# A nanobody on the surface of a methionine sulfoxide reductase

The surface that our nanobody covered was a patch of loops and short strands, where glycines and a proline lay alongside aromatic and charged side chains. It belonged to a peptide-methionine (R)-S-oxide reductase from the Parcubacteria group. Structures and outcomes alike were computed rather than measured, with each mutation judged by its predicted interface.

The target sequence was: MKKDEELSPDLRRVAREGGTETPGSGKYLHEKAKGMYHCAVCGAELFSSETKFDSGTGWPSFTEPVNLEQIELRDDSSEGMQRTEIRCKNCGAHLGHVFNDLPDGKAGKRYCINSVCLDLEKKD

The starting nanobody was: QLQLVESGGGLVQAGGSLRLSCTASGSTTGVGWFRQGPGKEREFVAGIDWNDGSTGYVDSVKGRFTISRDNAKNTLYLQMNSLKSEDTAVYYCAAVRGNPADWGYWGKGTRVTVSS

Predicted starting complex, target first:
Amino acid sequence: MKKDEELSPDLRRVAREGGTETPGSGKYLHEKAKGMYHCAVCGAELFSSETKFDSGTGWPSFTEPVNLEQIELRDDSSEGMQRTEIRCKNCGAHLGHVFNDLPDGKAGKRYCINSVCLDLEKKD
Amino acid sequence: QLQLVESGGGLVQAGGSLRLSCTASGSTTGVGWFRQGPGKEREFVAGIDWNDGSTGYVDSVKGRFTISRDNAKNTLYLQMNSLKSEDTAVYYCAAVRGNPADWGYWGKGTRVTVSS
């Protein structure tokens, strides 16, 4: 687990301060390599590439985490909007938000994640 | 509350250029452009952080499209070069409200048609 002083400014702003990376700027927005996405702060396994999809929103999206026990969901009512925040359960890093807006006929949720919070371990 | 008005759309031949503008009625923190092609869902194209000017693009437009802003005029621009027929769409200006980044404000759109 990285100490707060070791976090890049962008990672600290998002993971510890609740910021959001600039839309379209994320290193994994169009990433197609297979592998496991780890928390950039603590290394916990969070998302598999197999659930990653292009949501058209400017941020990477996943249909589910690898394990619900690796994430913490919190209510977020800021700006008068009802949203659900996602945090890494191991280290508390802010990751993004989850939405119930998948296209017609699809079940599940859209986990909208800031790329700066993830490190991809590519499959050999 | 926040109003966004797009302009600059039109008919252009493949390989040509257009510049879109979006004027905002007030301050915002994150803005961007989306587009919706015929029979397709609306998709993100480019975004800019209003404060520090950092930008992001989808891969299909990198090197061809440039997003910029004029903070004094509350105006967002999208310079579109080397246009392709696949770029034909209604282009929407959108703004993020607060934190988290969710696109809470939308313009009515401006149509871009790229003919071959």

Residues were numbered sequentially along each chain, without an antibody numbering scheme. In the starting model, binder F44 lay against target P23, G24, T57 and G58, and binder Y57 made a backbone hydrogen bond with target G24. The binder's third variable loop, CDR3, reached target T20, W59, M81, R83 and H97. Each design was made from the best one so far, the template, and compared with it.

## CDR1, CDR3 and target R83

The first design combined G30A, in CDR1, with P100D, in CDR3. Binder G30 had made no steady contact with the target, while binder P100 had rested on target R83 and H97. The modelled interface improved, and this design became the template.

The new alanine touched target P23. The aspartate formed a salt bridge with target R83 and a hydrogen bond with target H97, although it also sat near the negative charge of target D76. Nearby, binder D102 gained a salt bridge to target R110. Added packing and charge pairing could both have helped, so neither mutation could take the credit alone.

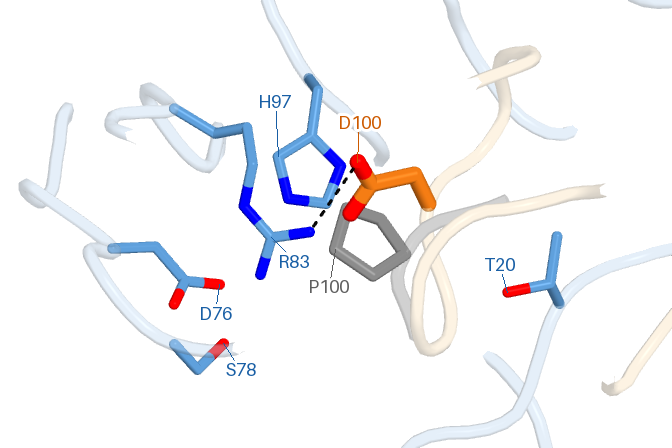
Binder mutation P100D is shown near target D76, R83 and H97, with the old side chain gray, the new one orange and target residues blue. These views use one predicted model apiece and draw its polar contacts as dashes; the discussion ignores those that don't recur across predictions.

## The target's T20 to S25 loop and its neighbours

Next came G56N, in the CDR2 region, where the binder's glycine had only grazed target T22, P23, G24 and S25. The mutation was predicted to be severely damaging. No reliable pose emerged, so there were no new contacts to inspect. Glycine has no side chain and permits unusual backbone angles, and asparagine probably either crowded the target loop or strained the binder.

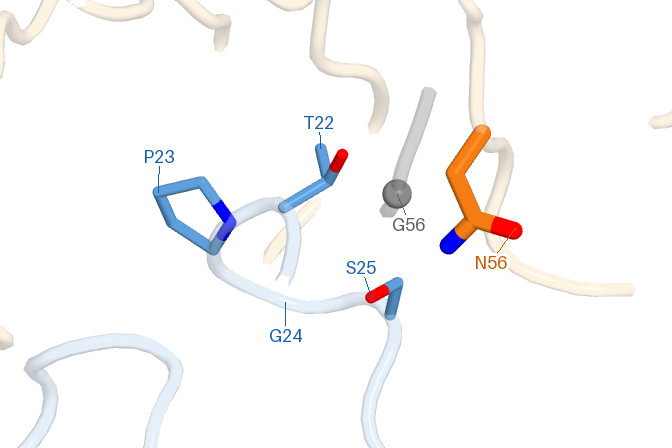
Binder mutation G56N is shown beside target T22, P23, G24 and S25.

G56Y changed the same glycine and came with N99S, in CDR3. Binder N99 had hydrogen-bonded to the backbone of target G18 and, through its own backbone, to target T20. This design ranked far lower and could not be placed on the target with confidence. A tyrosine crowding the loop would have been explanation enough, leaving the serine's effect unknown.

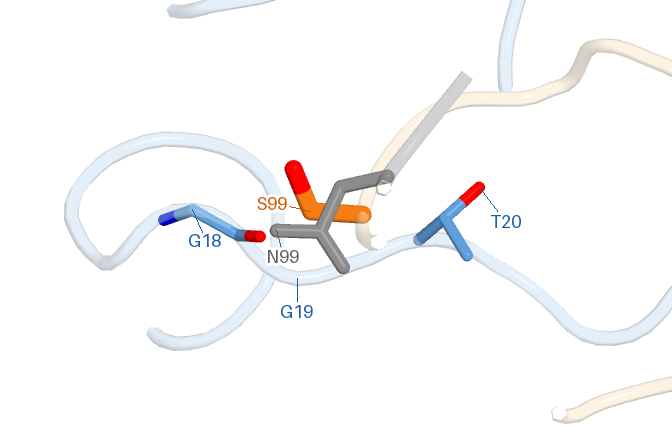
Binder mutation N99S appears with target G18, G19 and T20.

D102E lengthened an acidic CDR3 side chain that had touched target F99 and paired with target R110. It was predicted to be tolerated, with no clear gain, and the template stayed as it was. The glutamate still touched target F99 but made its salt bridge with target R83. Exchanging one arginine partner for another appeared to be a roughly even trade.

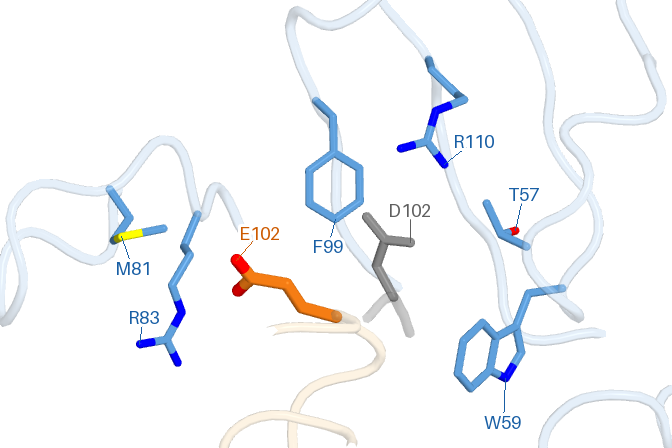
Binder mutation D102E is drawn with target R83, F99 and R110.

Another design joined G47I with N99Q. Binder G47, just before CDR2, had brushed target T22 and P23, and binder N99 had bonded to target G18 and T20. The modelled interface deteriorated sharply, leaving no dependable pose. A branched isoleucine may have been too bulky in the glycine's place, but its effect could not be separated from that of the longer amide.

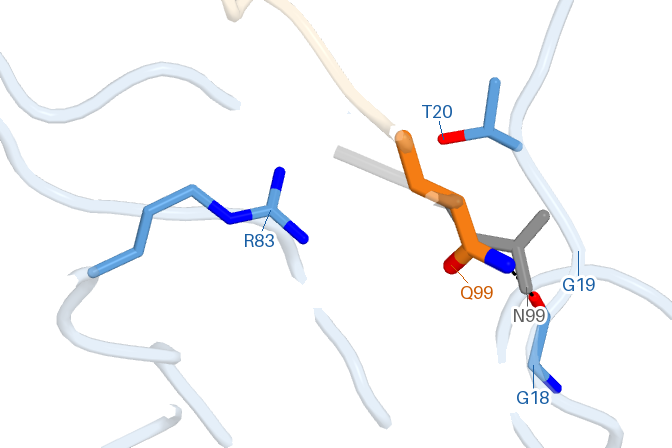
Binder mutation N99Q is shown with target G18, G19, T20 and R83.

R97D reversed a charge in CDR3, where the arginine had lain against target E79 and M81. The ranking hardly moved, and the mutation was not kept. The aspartate still touched target M81, and its backbone hydrogen-bonded to target R83, while binder D102 lost its salt bridge to target R110. A positive charge therefore seemed dispensable at binder position 97.

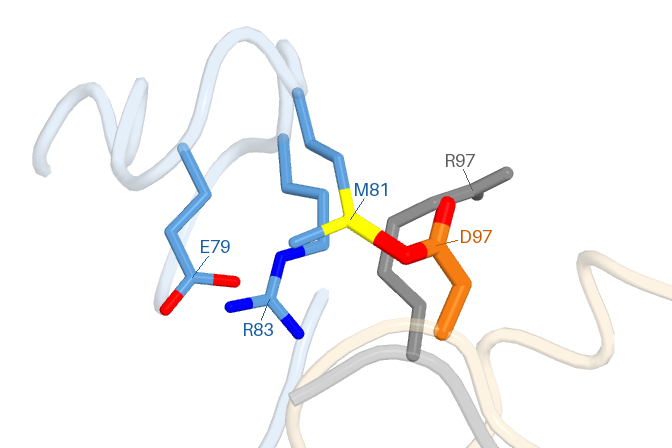
Binder mutation R97D appears beside target E79, M81 and R83.

## The CDR2 side of the interface

I48V and G56L came together, shortening one side chain and adding another. Binder I48 had made only glancing contact with target T22 and P23, on the loop that binder G56 also skimmed. The pair was predicted to be highly damaging, and the binder's position became uncertain. Given the result with G56N, the leucine was the likelier cause, although the valine was never tested alone.

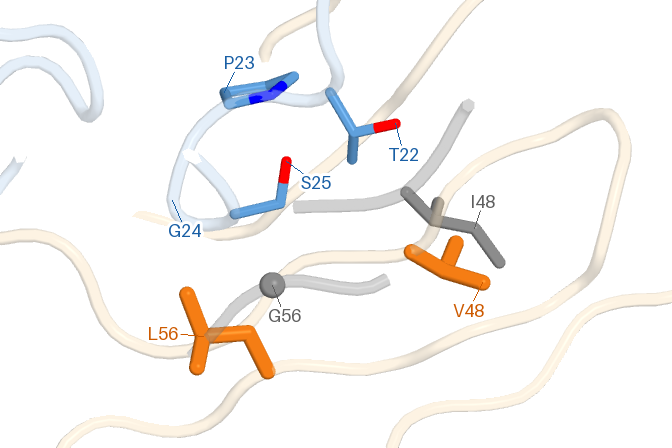
Binder mutations G56L and I48V are drawn with target T22 through S25.

S54I with G56S replaced a serine that had hydrogen-bonded to target T22, along with the glycine facing the same loop. The design fell far below the template and gave no trustworthy pose. Perhaps even serine was too much at binder position 56, but the isoleucine also removed a hydroxyl group, and either change could have contributed.

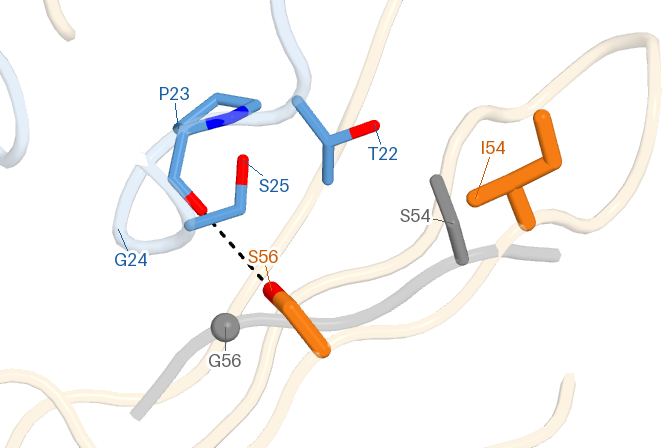
Binder mutations G56S and S54I are shown against target T22 through S25.

G56Y was then paired with D100S. Binder G56 had lightly touched target T22 through S25, and binder D100 had held a salt bridge to target R83 and a hydrogen bond to target H97. Here too the modelled interface deteriorated greatly, with no convincing placement of the binder. Serine could not supply a salt bridge, but the loss of the glycine offered a simpler explanation, shared with the earlier designs.

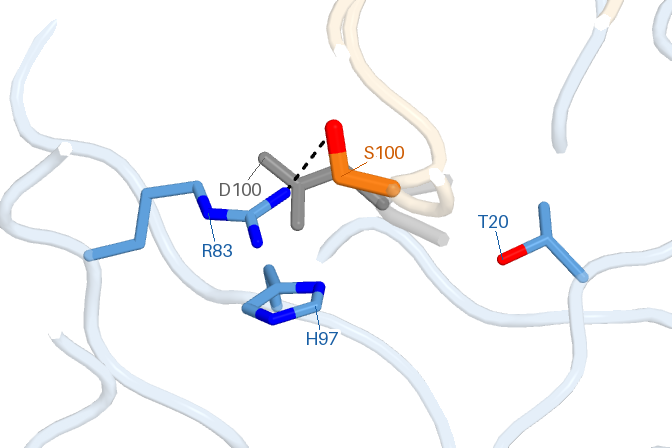
Binder mutation D100S appears with target T20, R83 and H97.

On its own, S54N exchanged the serine bonded to target T22 for a somewhat larger polar residue. It ranked about level with the template and was not carried forward. The asparagine also hydrogen-bonded to target T22, which suggested that an amide could do the hydroxyl's job.

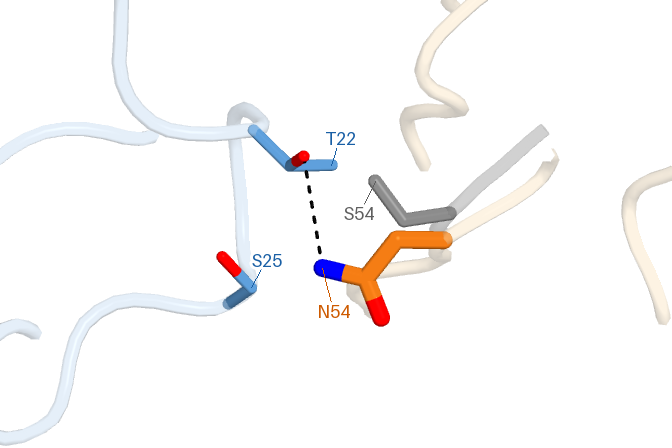
Binder mutation S54N is drawn beside target T22 and S25.

## CDR3 against target R83, H97 and F99

N99K and D100N added a positive charge to CDR3 and removed a negative one. Binder N99 had bonded to target G18 and T20, and binder D100 to target R83 and H97. The combination was predicted to be tolerated, and the template was unchanged.

The lysine kept only the backbone bond to target T20. The new asparagine still lay against target R83 and H97, without the salt bridge or hydrogen bond. Unless the two mutations offset each other, those polar links mattered less than one might have expected.

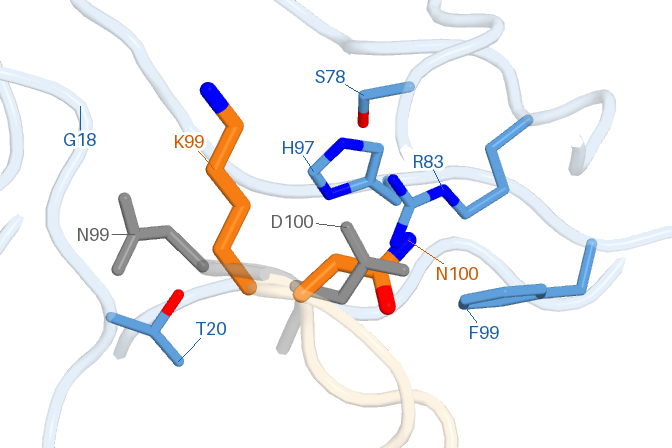
Binder mutations D100N and N99K are shown with target G18, T20, R83 and H97.

N99L and D102W made the loop more hydrophobic. They replaced the asparagine bonded to target G18 and T20 and the aspartate that had met target F99 and R110. This design ranked lower.

The tryptophan spread over target M81, R83 and F99, and the leucine's backbone bonded to target R83 in place of the earlier partners. Binder D100 lost its hold on that arginine and gained a hydrogen bond to target H94. The large ring may have rearranged this region unfavorably, though the leucine could have shared the blame.

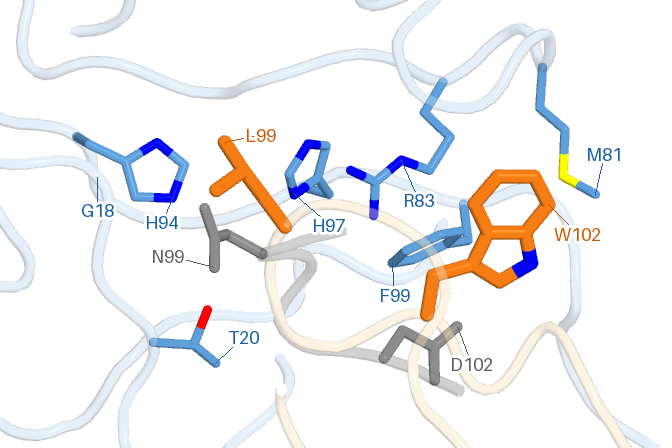
Binder mutations D102W and N99L appear with target G18, M81, R83, H94 and F99.

D100I and D102E altered both aspartates of the loop. The first had engaged target R83 and H97 while lying near target D76, and the second had engaged target F99 and R110. The pair was predicted to be advantageous, and both mutations entered the template.

The isoleucine packed against target R83 and H97, while the glutamate touched target F99 and took over the salt bridge to target R83. Because D102E alone had changed little, the gain pointed to the isoleucine, possibly in cooperation with the glutamate. It plausibly supplied nonpolar packing while removing a repulsion from target D76.

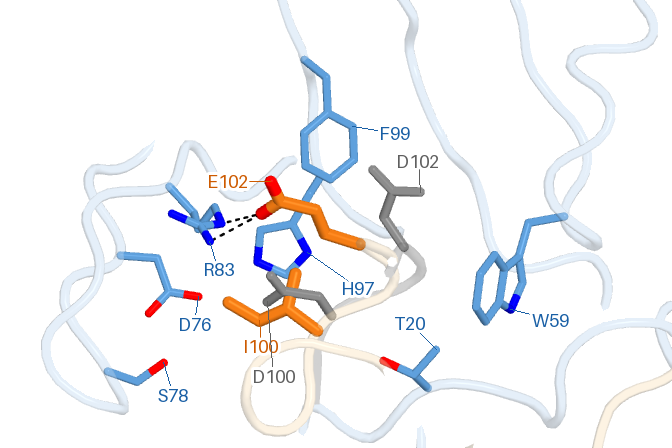
Binder mutations D100I and D102E are drawn with target D76, R83, H97 and F99.

## Around target W59 and T20

A101M put a long, flexible side chain in the middle of CDR3, where the alanine had touched target W59. The modelled interface improved, making this design the template. The methionine kept that contact and also reached target T20, G96, C112, I113 and N114. It appeared to fill a pocket that alanine had left largely empty, and its sulfur-containing chain was a natural partner for the target's tryptophan ring.

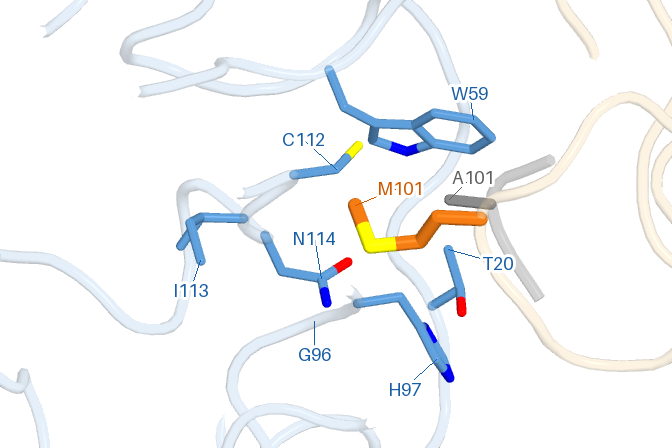
Binder mutation A101M is shown among target T20, W59, G96, C112, I113 and N114.

N99H placed a ring where the binder's asparagine had hydrogen-bonded to the backbone of target G18. The ranking was essentially unchanged, and the template kept its asparagine. The histidine lost that bond and only skimmed target T20, E79 and H97, another sign that the bond contributed little.

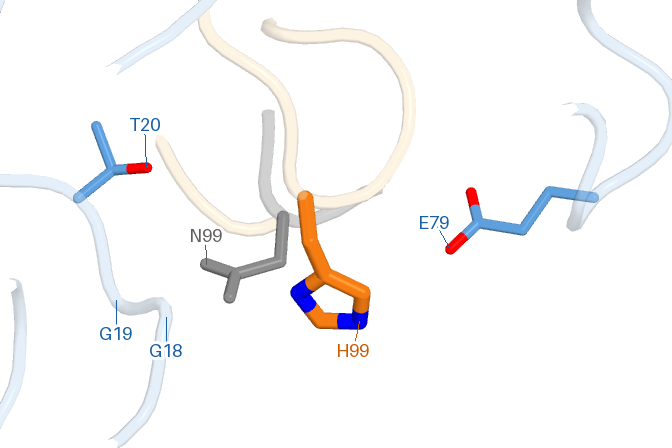
Binder mutation N99H appears near target G18, T20 and E79.

G56A arrived with R97L. The glycine had lain lightly along target T22 through S25, and the arginine had touched target M81, close to the like charge of target R83. Together they were predicted to be strongly damaging.

The alanine pressed on target G24 and S25, and the backbone hydrogen bonds from binder Y57 to target G24 and from binder D59 to target H30 disappeared. The leucine scarcely reached target E79. Since R97D had been tolerated, the likelier reading was that even a methyl group at binder position 56 pushed the backbones apart, although this design did not isolate it.

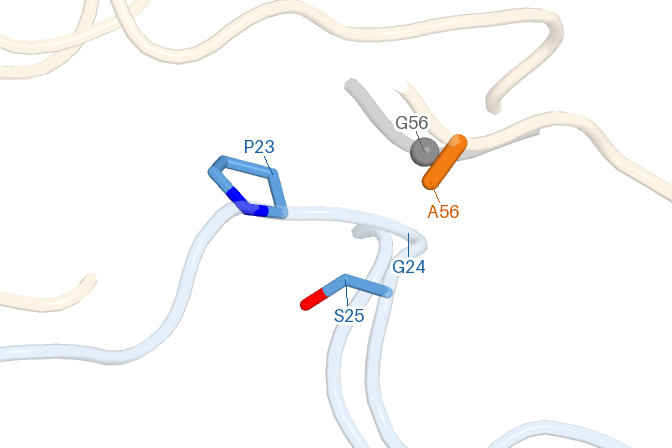
Binder mutation G56A is drawn against target P23, G24 and S25.

M101F substituted an aromatic ring for the methionine that had nestled among target T20, W59, G96, C112, I113 and N114. The design ranked lower, so the methionine stayed. Phenylalanine kept all those neighbours and added target H97 and F99, while binder N99 lost its bond to target G18. The contacts alone did not explain the decline, but a rigid ring may have fitted the pocket less comfortably than a flexible chain.

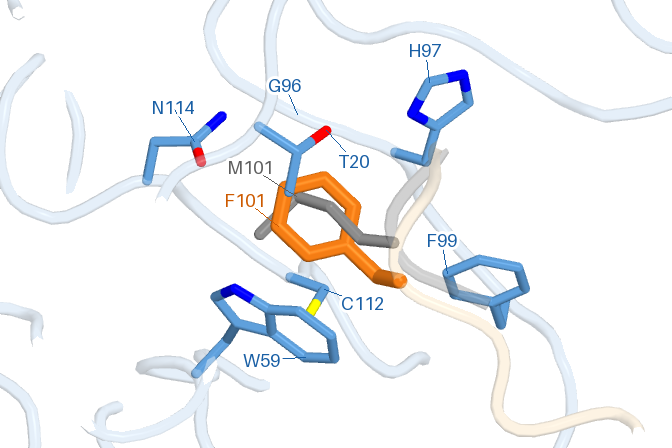
Binder mutation M101F is shown among target W59, G96, H97, F99 and C112.

## The interface as a whole

The best design carried G30A, D102E, A101M and an isoleucine in place of the original P100, and it ranked far higher than the start.

Its sequence was: QLQLVESGGGLVQAGGSLRLSCTASGSTTAVGWFRQGPGKEREFVAGIDWNDGSTGYVDSVKGRFTISRDNAKNTLYLQMNSLKSEDTAVYYCAAVRGNIMEWGYWGKGTRVTVSS

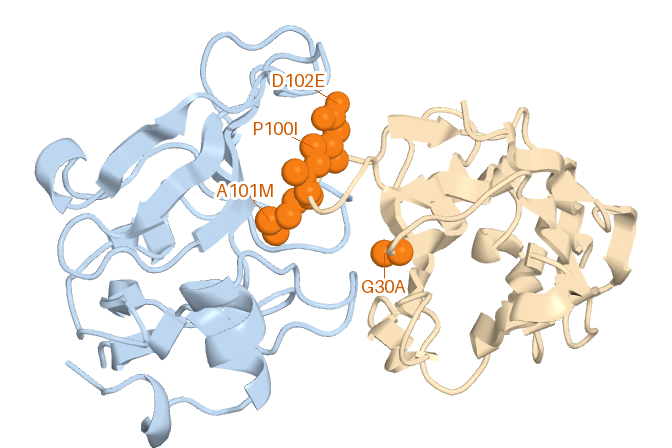
The whole final complex is shown with the target pale blue, the binder pale orange and the side chains that differ from the start as orange spheres.

So what did this target want from a binder? Along target T22 through S25, the predictions favored a close backbone approach, with glycine at binder position 56 and the neighbouring Y57 bonded to target G24. Binder A30, F44 and W103 gathered around target P23, although the alanine was never tested alone and the two aromatic residues were never varied.

In CDR3, the predictions favored methionine at position 101, ahead of both alanine and phenylalanine, for the pocket beside target W59 and C112. They also favored isoleucine at binder position 100, against target R83 and H97, combined with glutamate at binder position 102, beside target F99. Binder positions 54, 97 and 99 were more forgiving, each accepting another polar or charged residue.

The clearest thing to avoid was a side chain at binder position 56, since every design with one ranked far lower. Phenylalanine at binder position 101 carried a smaller penalty, and bulky residues at binder positions 47 and 102 remained suspect on the evidence of paired mutations only. Overall, the predictions favored a binder that stayed small against the target's loop and reached into its pocket with a flexible, nonpolar side chain.